Side-chain replacements in a minibinder against an anti-sigma factor antagonist

The target, an anti-sigma factor antagonist or one domain of it: MTVSGVGVLPFEVREHASGQEVEISGRIDVRSVPDVRLLLHEVIDTGTGDVLLNLADAEIGDATGLGVLVEAFNRARRAGRRLAVVDMTDRTERLLRASRLERALVHRPAGDSASGAPTAATVAPLTA

The starting binder, 63 residues long: MSIEELLDRVADSPGGLDAILDFFDEFLRRVIRELADGGPEAAEEYAEEFMREYIEFLKSLLQ

Folding the sequences together gives this model.
């Protein structure tokens, strides 16, 4: 549901076999985060199963964009649900690796806990 | 110690990832409060200090 005309991003929820897929499009930053946050809280608080974030058409515009993803992850975990980012741009993936949030937020193949050695992109300096 | 080394040491330590997640959660709550109290420009200005606060936070975990 659209709750505001300012800073509101396209936000769609689809039923999924394991839960719900949430698609967010556009720039997630300090101006849009209040609305994105409220919508994510509604999905997390009222549904069951996994919460699958599709960010293929989203851009993380600042640190608050990362913050809203982390808050949603923590809220889902407290509700007994698993939240994971299941699609994203290469830029967003590199950002999550550089901030060390990838382990928590990104859906990875099950089975092998030991990953290969970090690549240069994974260990790049964290700079603004 | 480099920022990269700092992040790796915190993230690999027991409870380090959880502490990083808690930091982002608290940071977001502060930004939302700044937005409510001072509007978008004030919140953006606060959010620009993220890197300094994050580095200081990471260092505090390794003391």
């Amino acid at each position: 549901m659209t709750v505001s005309g300012v800073g509101v991003l396209p936000f769609e929820v689809r039923e999924h076999a394991s839960g719900q897929e949430v698609e967010i499009s556009g720039r997630i930053d300090v101006r849009s985060v209040p609305d994105v946050r409220l919508l994510l809280h509604e999905v997390i608080d009222t549904g069951t199963g996994d919460v699958l974030l599709n960010l293929a058409d989203a851009e993380i515009g600042d640190a608050t964009g990362l913050g809203v993803l982390v808050e949603a992850f923590n809220r889902a975990r407290r509700a007994g649900r698993r939240l994971a980012v299941v699609d994203m741009t290469d830029r967003t993936e590199r950002l999550l690796r550089a901030s060390r949030l990838e382990r928590a937020l990104v859906h990875r193949p099950a089975g092998d806990s030991a990953s290969g050695a970090p690549t240069a992109a994974t260990v790049a300096p964290l700079t603004a | 110690m480099s920022i990269e080394e700092l992040l790796d040491r915190v993230a690999d330590s027991p409870g380090g990832l959880d502490a990083i997640l808690d930091f982002f959660d608290e940071f977001l709550r502060r930004v939302i409060r700044e937005l409510a109290d001072g509007g978008p420009e004030a919140a953006e200005e606060y959010a620009e200090e993220f890197m300094r606060e994050y580095i200081e936070f990471l260092k505090s975990l390794l003391q």

All structures and outcomes here were computed rather than measured, so every statement about binding is a prediction.

The target site combined a largely nonpolar surface, including Leu66, Gly67, Val68, Val70 and Leu101, with charged residues such as Arg31, Glu71, Arg77, Arg100 and Arg103. The binder's second helix lay along the nonpolar surface. Its first helix met target Arg100 and Arg103, and its third reached target Val30, Arg31, Ala63 and Ser99. Each variant made one replacement in the current lead, the best binder up to that point.

The first variant, p.Leu35Met, changed a second-helix leucine that rested against target Pro34. Predicted stability was essentially unchanged, and the starting design remained the current lead. Methionine kept that contact and also reached target Val30, a reminder that an added contact need not bring a benefit.

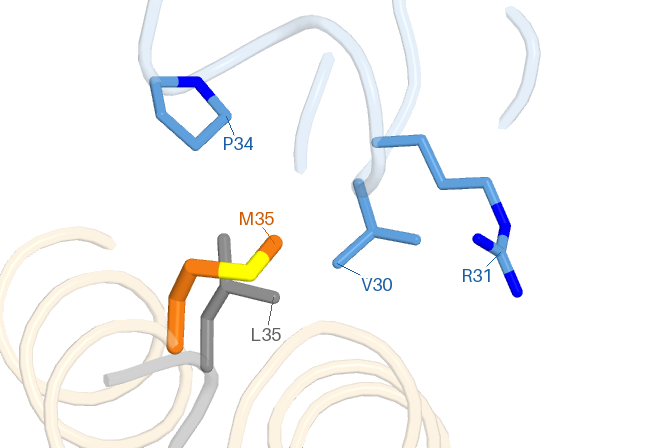
The p.Leu35Met replacement, with the old side chain in gray, the new one in orange, and target Val30, Arg31 and Pro34 in blue. In every panel, a dashed line is a polar contact in that particular model; some don't hold up in repeat predictions, and the text doesn't count them.

On the same helix, p.Leu28Phe replaced a leucine lying over target Gly67, Val68 and Glu71. This was predicted to be about neutral and was not kept. The ring added target Val33 and Arg37, and binder Leu35 gained Val30, but binder Phe24, Asp25 and Ile32 lost packing. The gains and losses may have canceled.

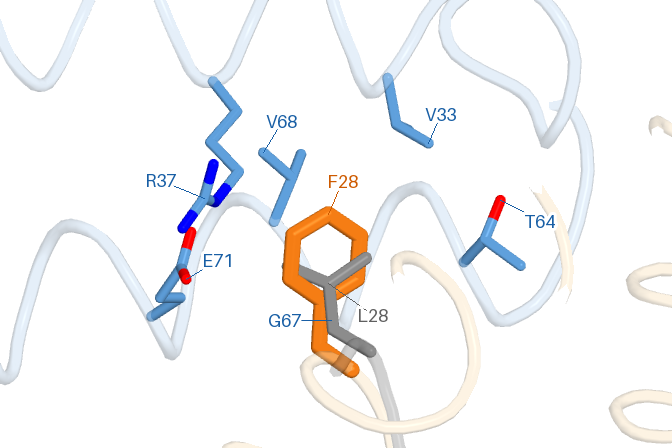
The p.Leu28Phe replacement with target Val33, Arg37, Thr64, Gly67, Val68 and Glu71.

In p.Phe24His, the outgoing second-helix ring touched target Leu66, Gly67, Val70 and Leu101. The replacement was predicted to stabilize the complex greatly, and this variant became the current lead. Histidine retained all those partners except Gly67. Elsewhere, binder Asp25 gained a hydrogen bond to target Asn74, Leu7 met Ser99, and Leu28 met Thr64, while binder Asp18 lost its salt bridge to Arg77 and Phe27 left Ala63. The smaller ring may have let the helix settle more favorably.

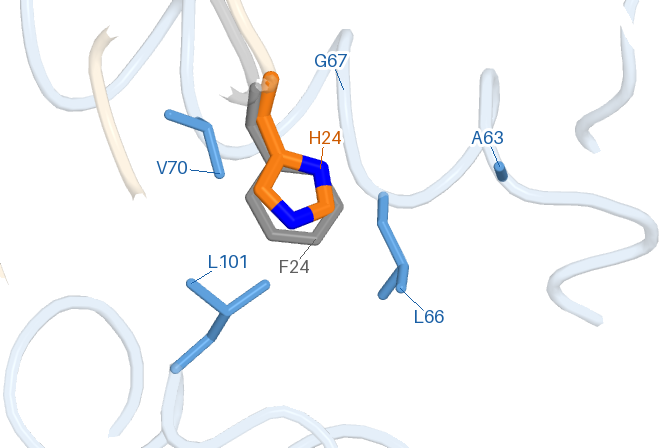
The p.Phe24His replacement with target Ala63, Leu66, Gly67, Val70 and Leu101.

With His24 carried forward, p.Ala11Tyr enlarged a first-helix residue that touched target Arg100. It was predicted to destabilize the complex and was dropped. Tyrosine still lay against Arg100 and added a hydrogen bond to its backbone, so the contacts did not explain the loss.

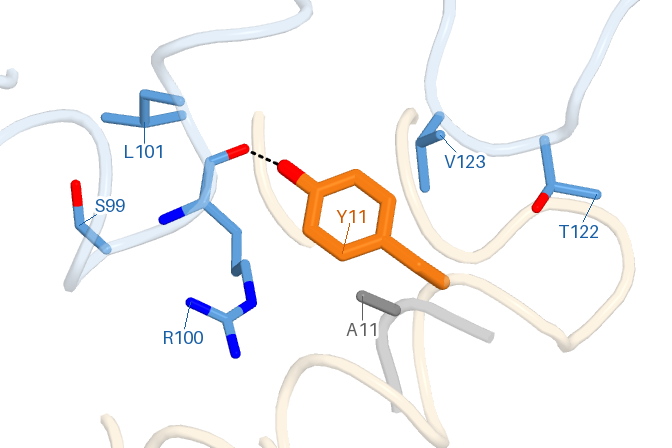
The p.Ala11Tyr replacement with target Ser99, Arg100, Leu101, Thr122 and Val123.

The variant p.Tyr54Asn shortened a third-helix residue that only grazed target Ser99. A large destabilization was predicted, and tyrosine stayed. The variant could not be placed on the target with confidence. Perhaps the ring supported the binder's own fold, a role that target contacts would not reveal.

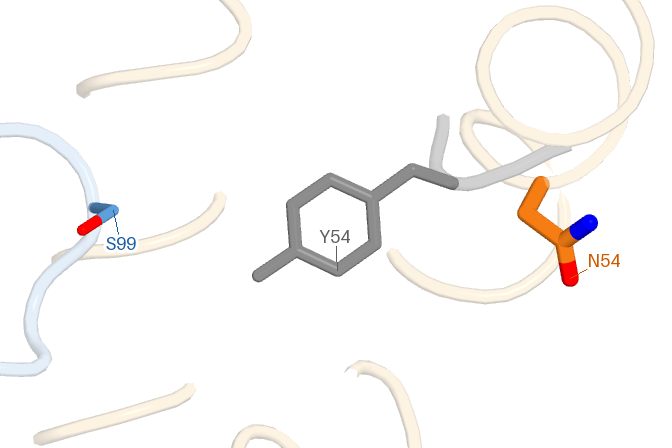
The p.Tyr54Asn replacement with target Ser99.

Also on the third helix, p.Glu44Asp altered a glutamate that lay against target Val30 and Arg31 and formed a salt bridge with the latter. The change was predicted to destabilize the complex severely and was rejected. Aspartate made no lasting contact with the target. It has the same charge but is one methylene shorter, which suggests that reach mattered here.

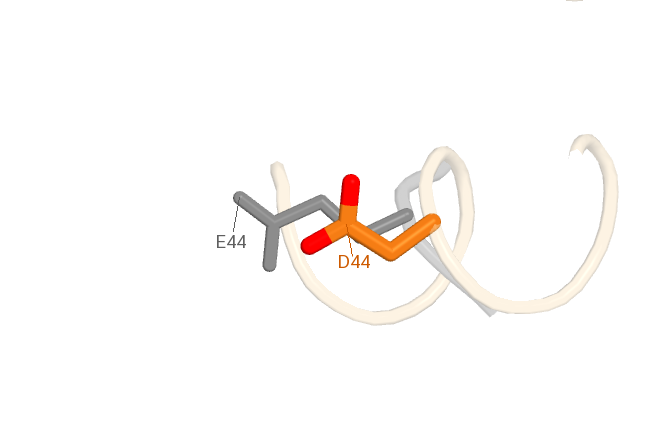
The p.Glu44Asp replacement, with the old binder laid onto the new pose and no target residue near enough to draw.

On the first helix, p.Leu7Asp put a charge in place of a leucine touching target Ser99. The modeled complex was strongly destabilized, so leucine was retained. Aspartate touched target Ser99 and Arg100, without a salt bridge. Binder Asp18 regained its bridge to Arg77 and Ile32 met Arg37, but His24 lost Leu66. The cost of partly burying a carboxylate may have outweighed the gains.

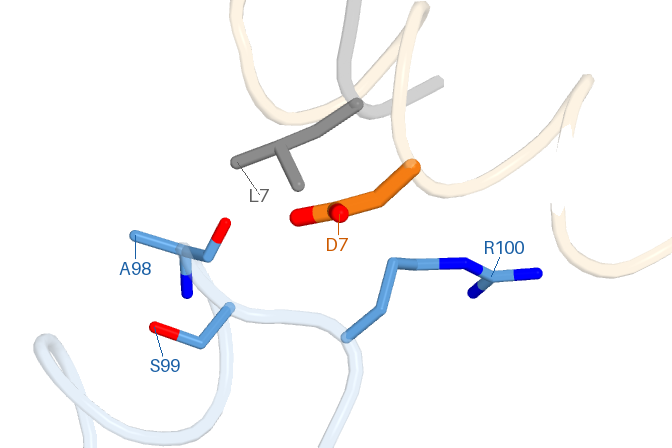
The p.Leu7Asp replacement with target Ala98, Ser99 and Arg100.

Next, p.Leu21Trp changed a second-helix leucine that sat against target Val70 in the current lead. Predicted to destabilize the complex greatly, it was set aside. No reliable bound arrangement emerged, so new contacts could not be assigned. The indole ring was plausibly too large for the space between the helices.

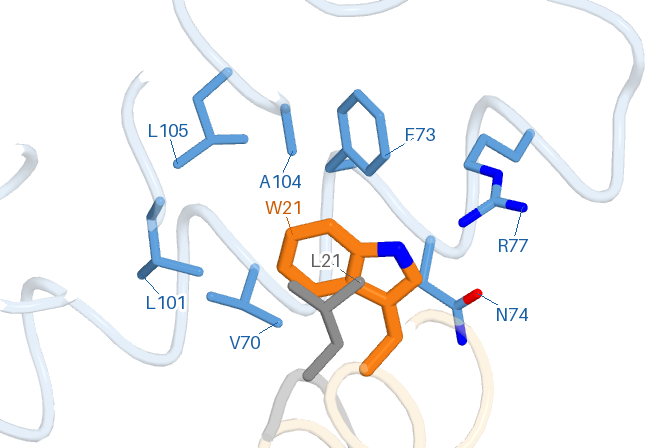
The p.Leu21Trp replacement with target Val70, Phe73, Asn74, Arg77, Leu101, Ala104 and Leu105.

The variant p.Leu7Trp returned to the first-helix leucine beside target Ser99. It brought a large predicted destabilization and was discarded. The binder's placement was uncertain. Since both a small acid and a bulky aromatic fared poorly here, the position probably suited a nonpolar side chain of moderate size.

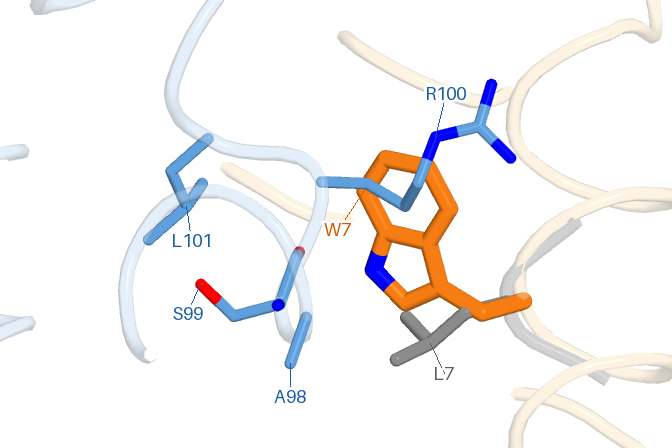
The p.Leu7Trp variant laid onto the earlier design's pose, with target Ala98, Ser99, Arg100 and Leu101.

In p.Leu28Lys, lysine replaced the second-helix leucine that now covered target Thr64, Gly67, Val68 and Glu71. The prediction was a much less stable complex, and the current lead stood. No dependable binding geometry was found. Although target Glu71 offered an opposite charge, the patch was mostly nonpolar, which may explain why it tolerated phenylalanine in the starting design but not lysine here.

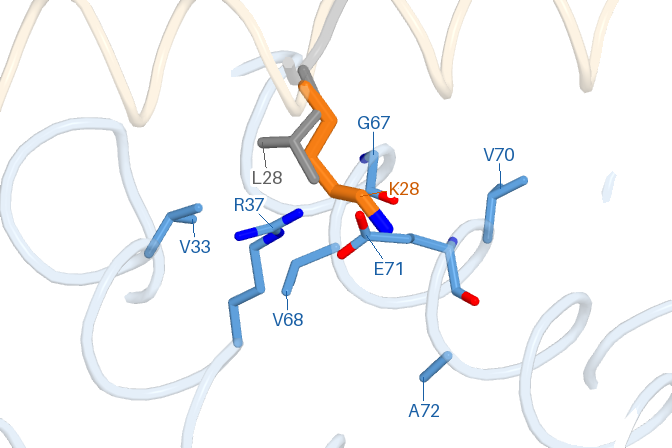
The p.Leu28Lys variant laid onto the earlier design's pose, with target Val33, Arg37, Gly67, Val68, Val70, Glu71 and Ala72.

On the third helix, p.Phe50Trp enlarged a ring that rested on target Ala63. This was predicted to destabilize the complex, and phenylalanine was kept. Tryptophan still touched Ala63, and binder Phe27 gained contacts with target Ala63 and Thr64. These contacts offered no clear reason for the decline.

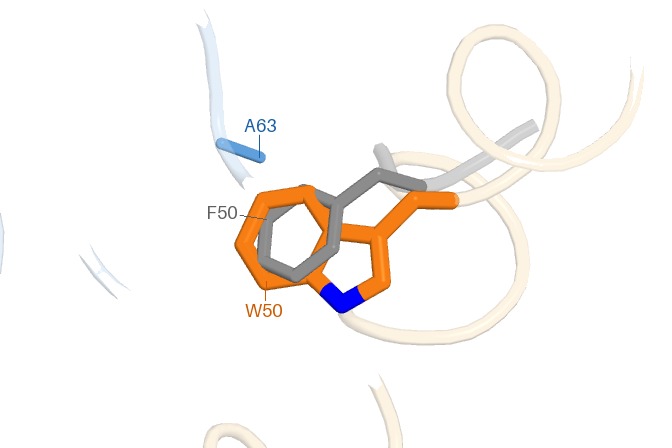
The p.Phe50Trp replacement with target Ala63.

The replacement p.Leu6Met involved a first-helix leucine with no persistent target contact. It was predicted to stabilize the complex, and the variant, carrying Met6 and His24, became the current lead. Methionine did not engage the target either. Any benefit was presumably indirect, perhaps through packing within the binder.

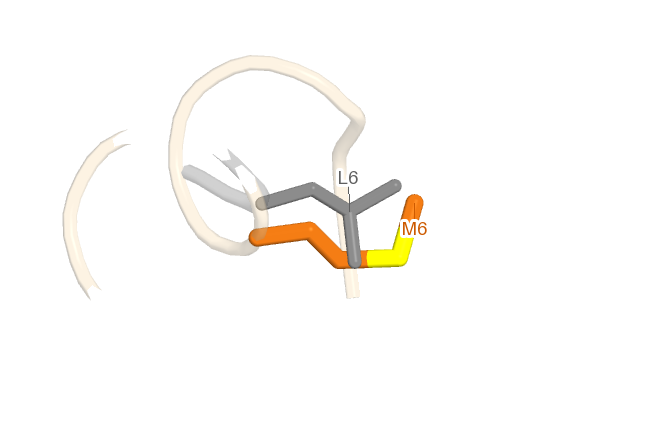
The p.Leu6Met replacement, with no target residue near enough to draw.

The variant p.Asp25Arg reversed the charge of a second-helix aspartate that hydrogen-bonded to target Asn74 and lay against the similarly charged Glu71. A large destabilization was predicted, and the change was not adopted. Arginine only brushed target Val70 and Asn74 and formed no salt bridge with Glu71. Losing the hydrogen bond, and bringing a positive charge toward target Arg77 and Arg78, may have cost more than removing the repulsion saved.

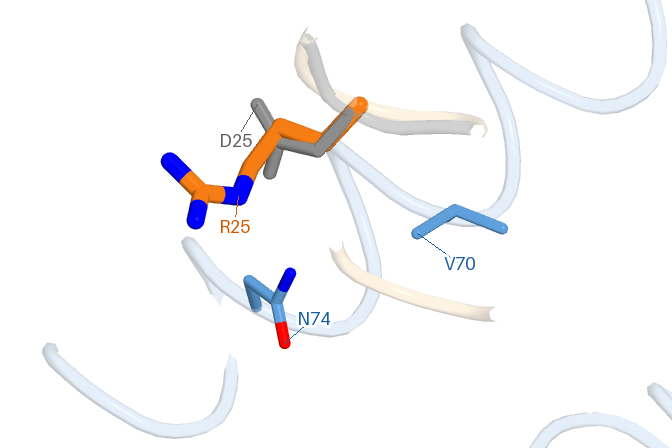
The p.Asp25Arg replacement, with the old binder laid onto the new pose beside target Val70 and Asn74.

With p.His24Met, a flexible chain replaced the second-helix ring touching target Leu66, Val70 and Leu101. Methionine was predicted to destabilize the complex sharply, so histidine remained. The new residue kept Leu66 and Val70 but lost Leu101. Both phenylalanine and methionine are more hydrophobic than histidine, so its compact shape or its polarity probably counted for more than nonpolar surface alone.

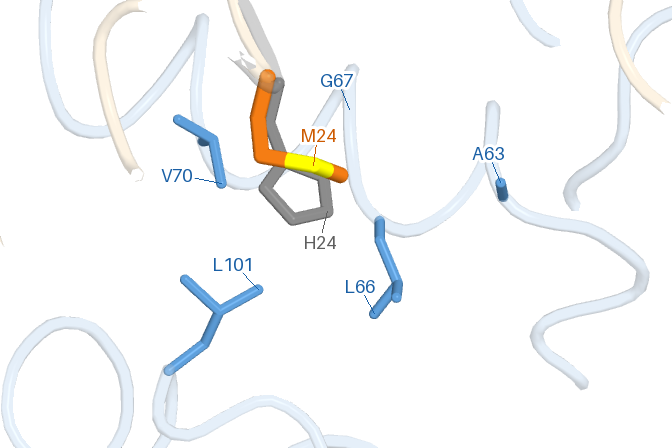
The p.His24Met replacement with target Ala63, Leu66, Gly67, Val70 and Leu101.

One helical turn away, p.Ile20Tyr changed an isoleucine in only glancing contact with target Leu101. The complex was predicted to be far less stable, and isoleucine stayed. The bound position could not be established reliably. Tyrosine may have crowded the interface or the binder's own core.

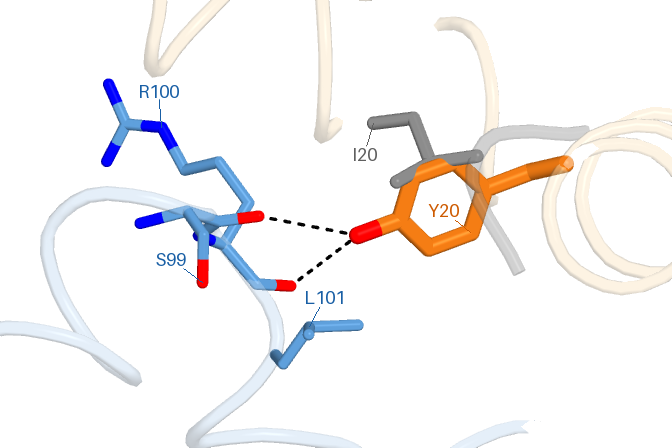
The p.Ile20Tyr replacement with target Ser99, Arg100 and Leu101.

The variant p.Asp25Glu lengthened the second-helix acid that lay against target Glu71 and hydrogen-bonded to Asn74. It was predicted to stabilize the complex and became the current lead. Glutamate kept both interactions, still close to the like charge of Glu71, and added a salt bridge to target Arg78. The extra methylene probably brought that arginine within reach, consistent with the poor result for a positive charge at this position.

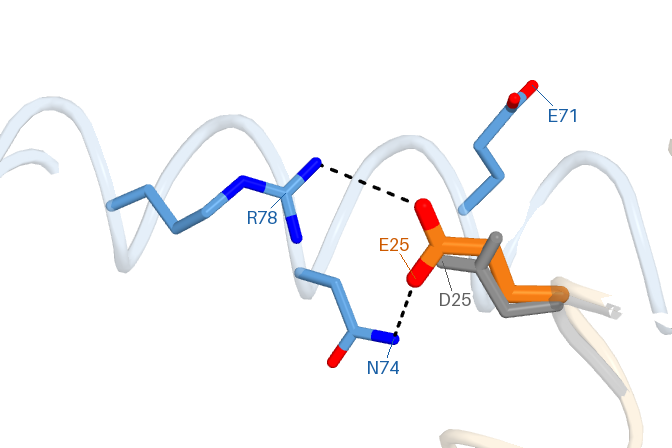
The p.Asp25Glu replacement with target Glu71, Asn74 and Arg78.

The best design overall carried p.Leu6Met/p.Phe24His/p.Asp25Glu: MSIEEMLDRVADSPGGLDAILDFHEEFLRRVIRELADGGPEAAEEYAEEFMREYIEFLKSLLQ

Together, these replacements were predicted to stabilize the complex greatly relative to the start, and the interface was modeled with confidence.

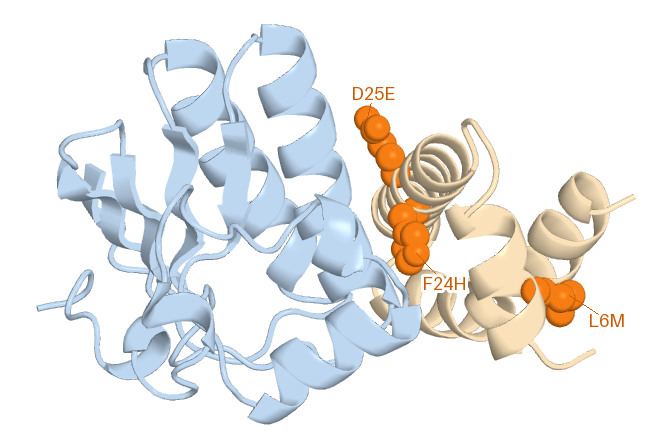
The whole final complex, with the target in pale blue, the binder in pale orange, and the side chains changed by p.Leu6Met/p.Phe24His/p.Asp25Glu as orange spheres.

For this target, the predictions favored a closely fitted second helix. Binder Leu21 lay against target Val70, Phe73 and Ala104, the compact His24 ring against Leu66, Val70 and Leu101, and a nonpolar residue at position 28 over Gly67 and Val68. Around this center, they favored acids long enough to reach target arginines, with Glu25 paired to Arg78 and Glu44 to Arg31. Binder Asp8, Asp12 and Asp18 also bridged to target Arg100, Arg103 and Arg77, respectively, though their contributions were not tested.

Elsewhere in the binder, the predictions favored Met6, Leu7, Ala11, Ile20, Phe50 and Tyr54, and accepted leucine or methionine at position 35. They argued against larger aromatics at positions 7, 11, 20, 21 and 50, aspartate at 7 or 44, a positive charge at 25 or 28, phenylalanine or methionine at 24, and asparagine at 54. Side-chain size and reach appeared to be better guides to predicted stability than added contacts alone.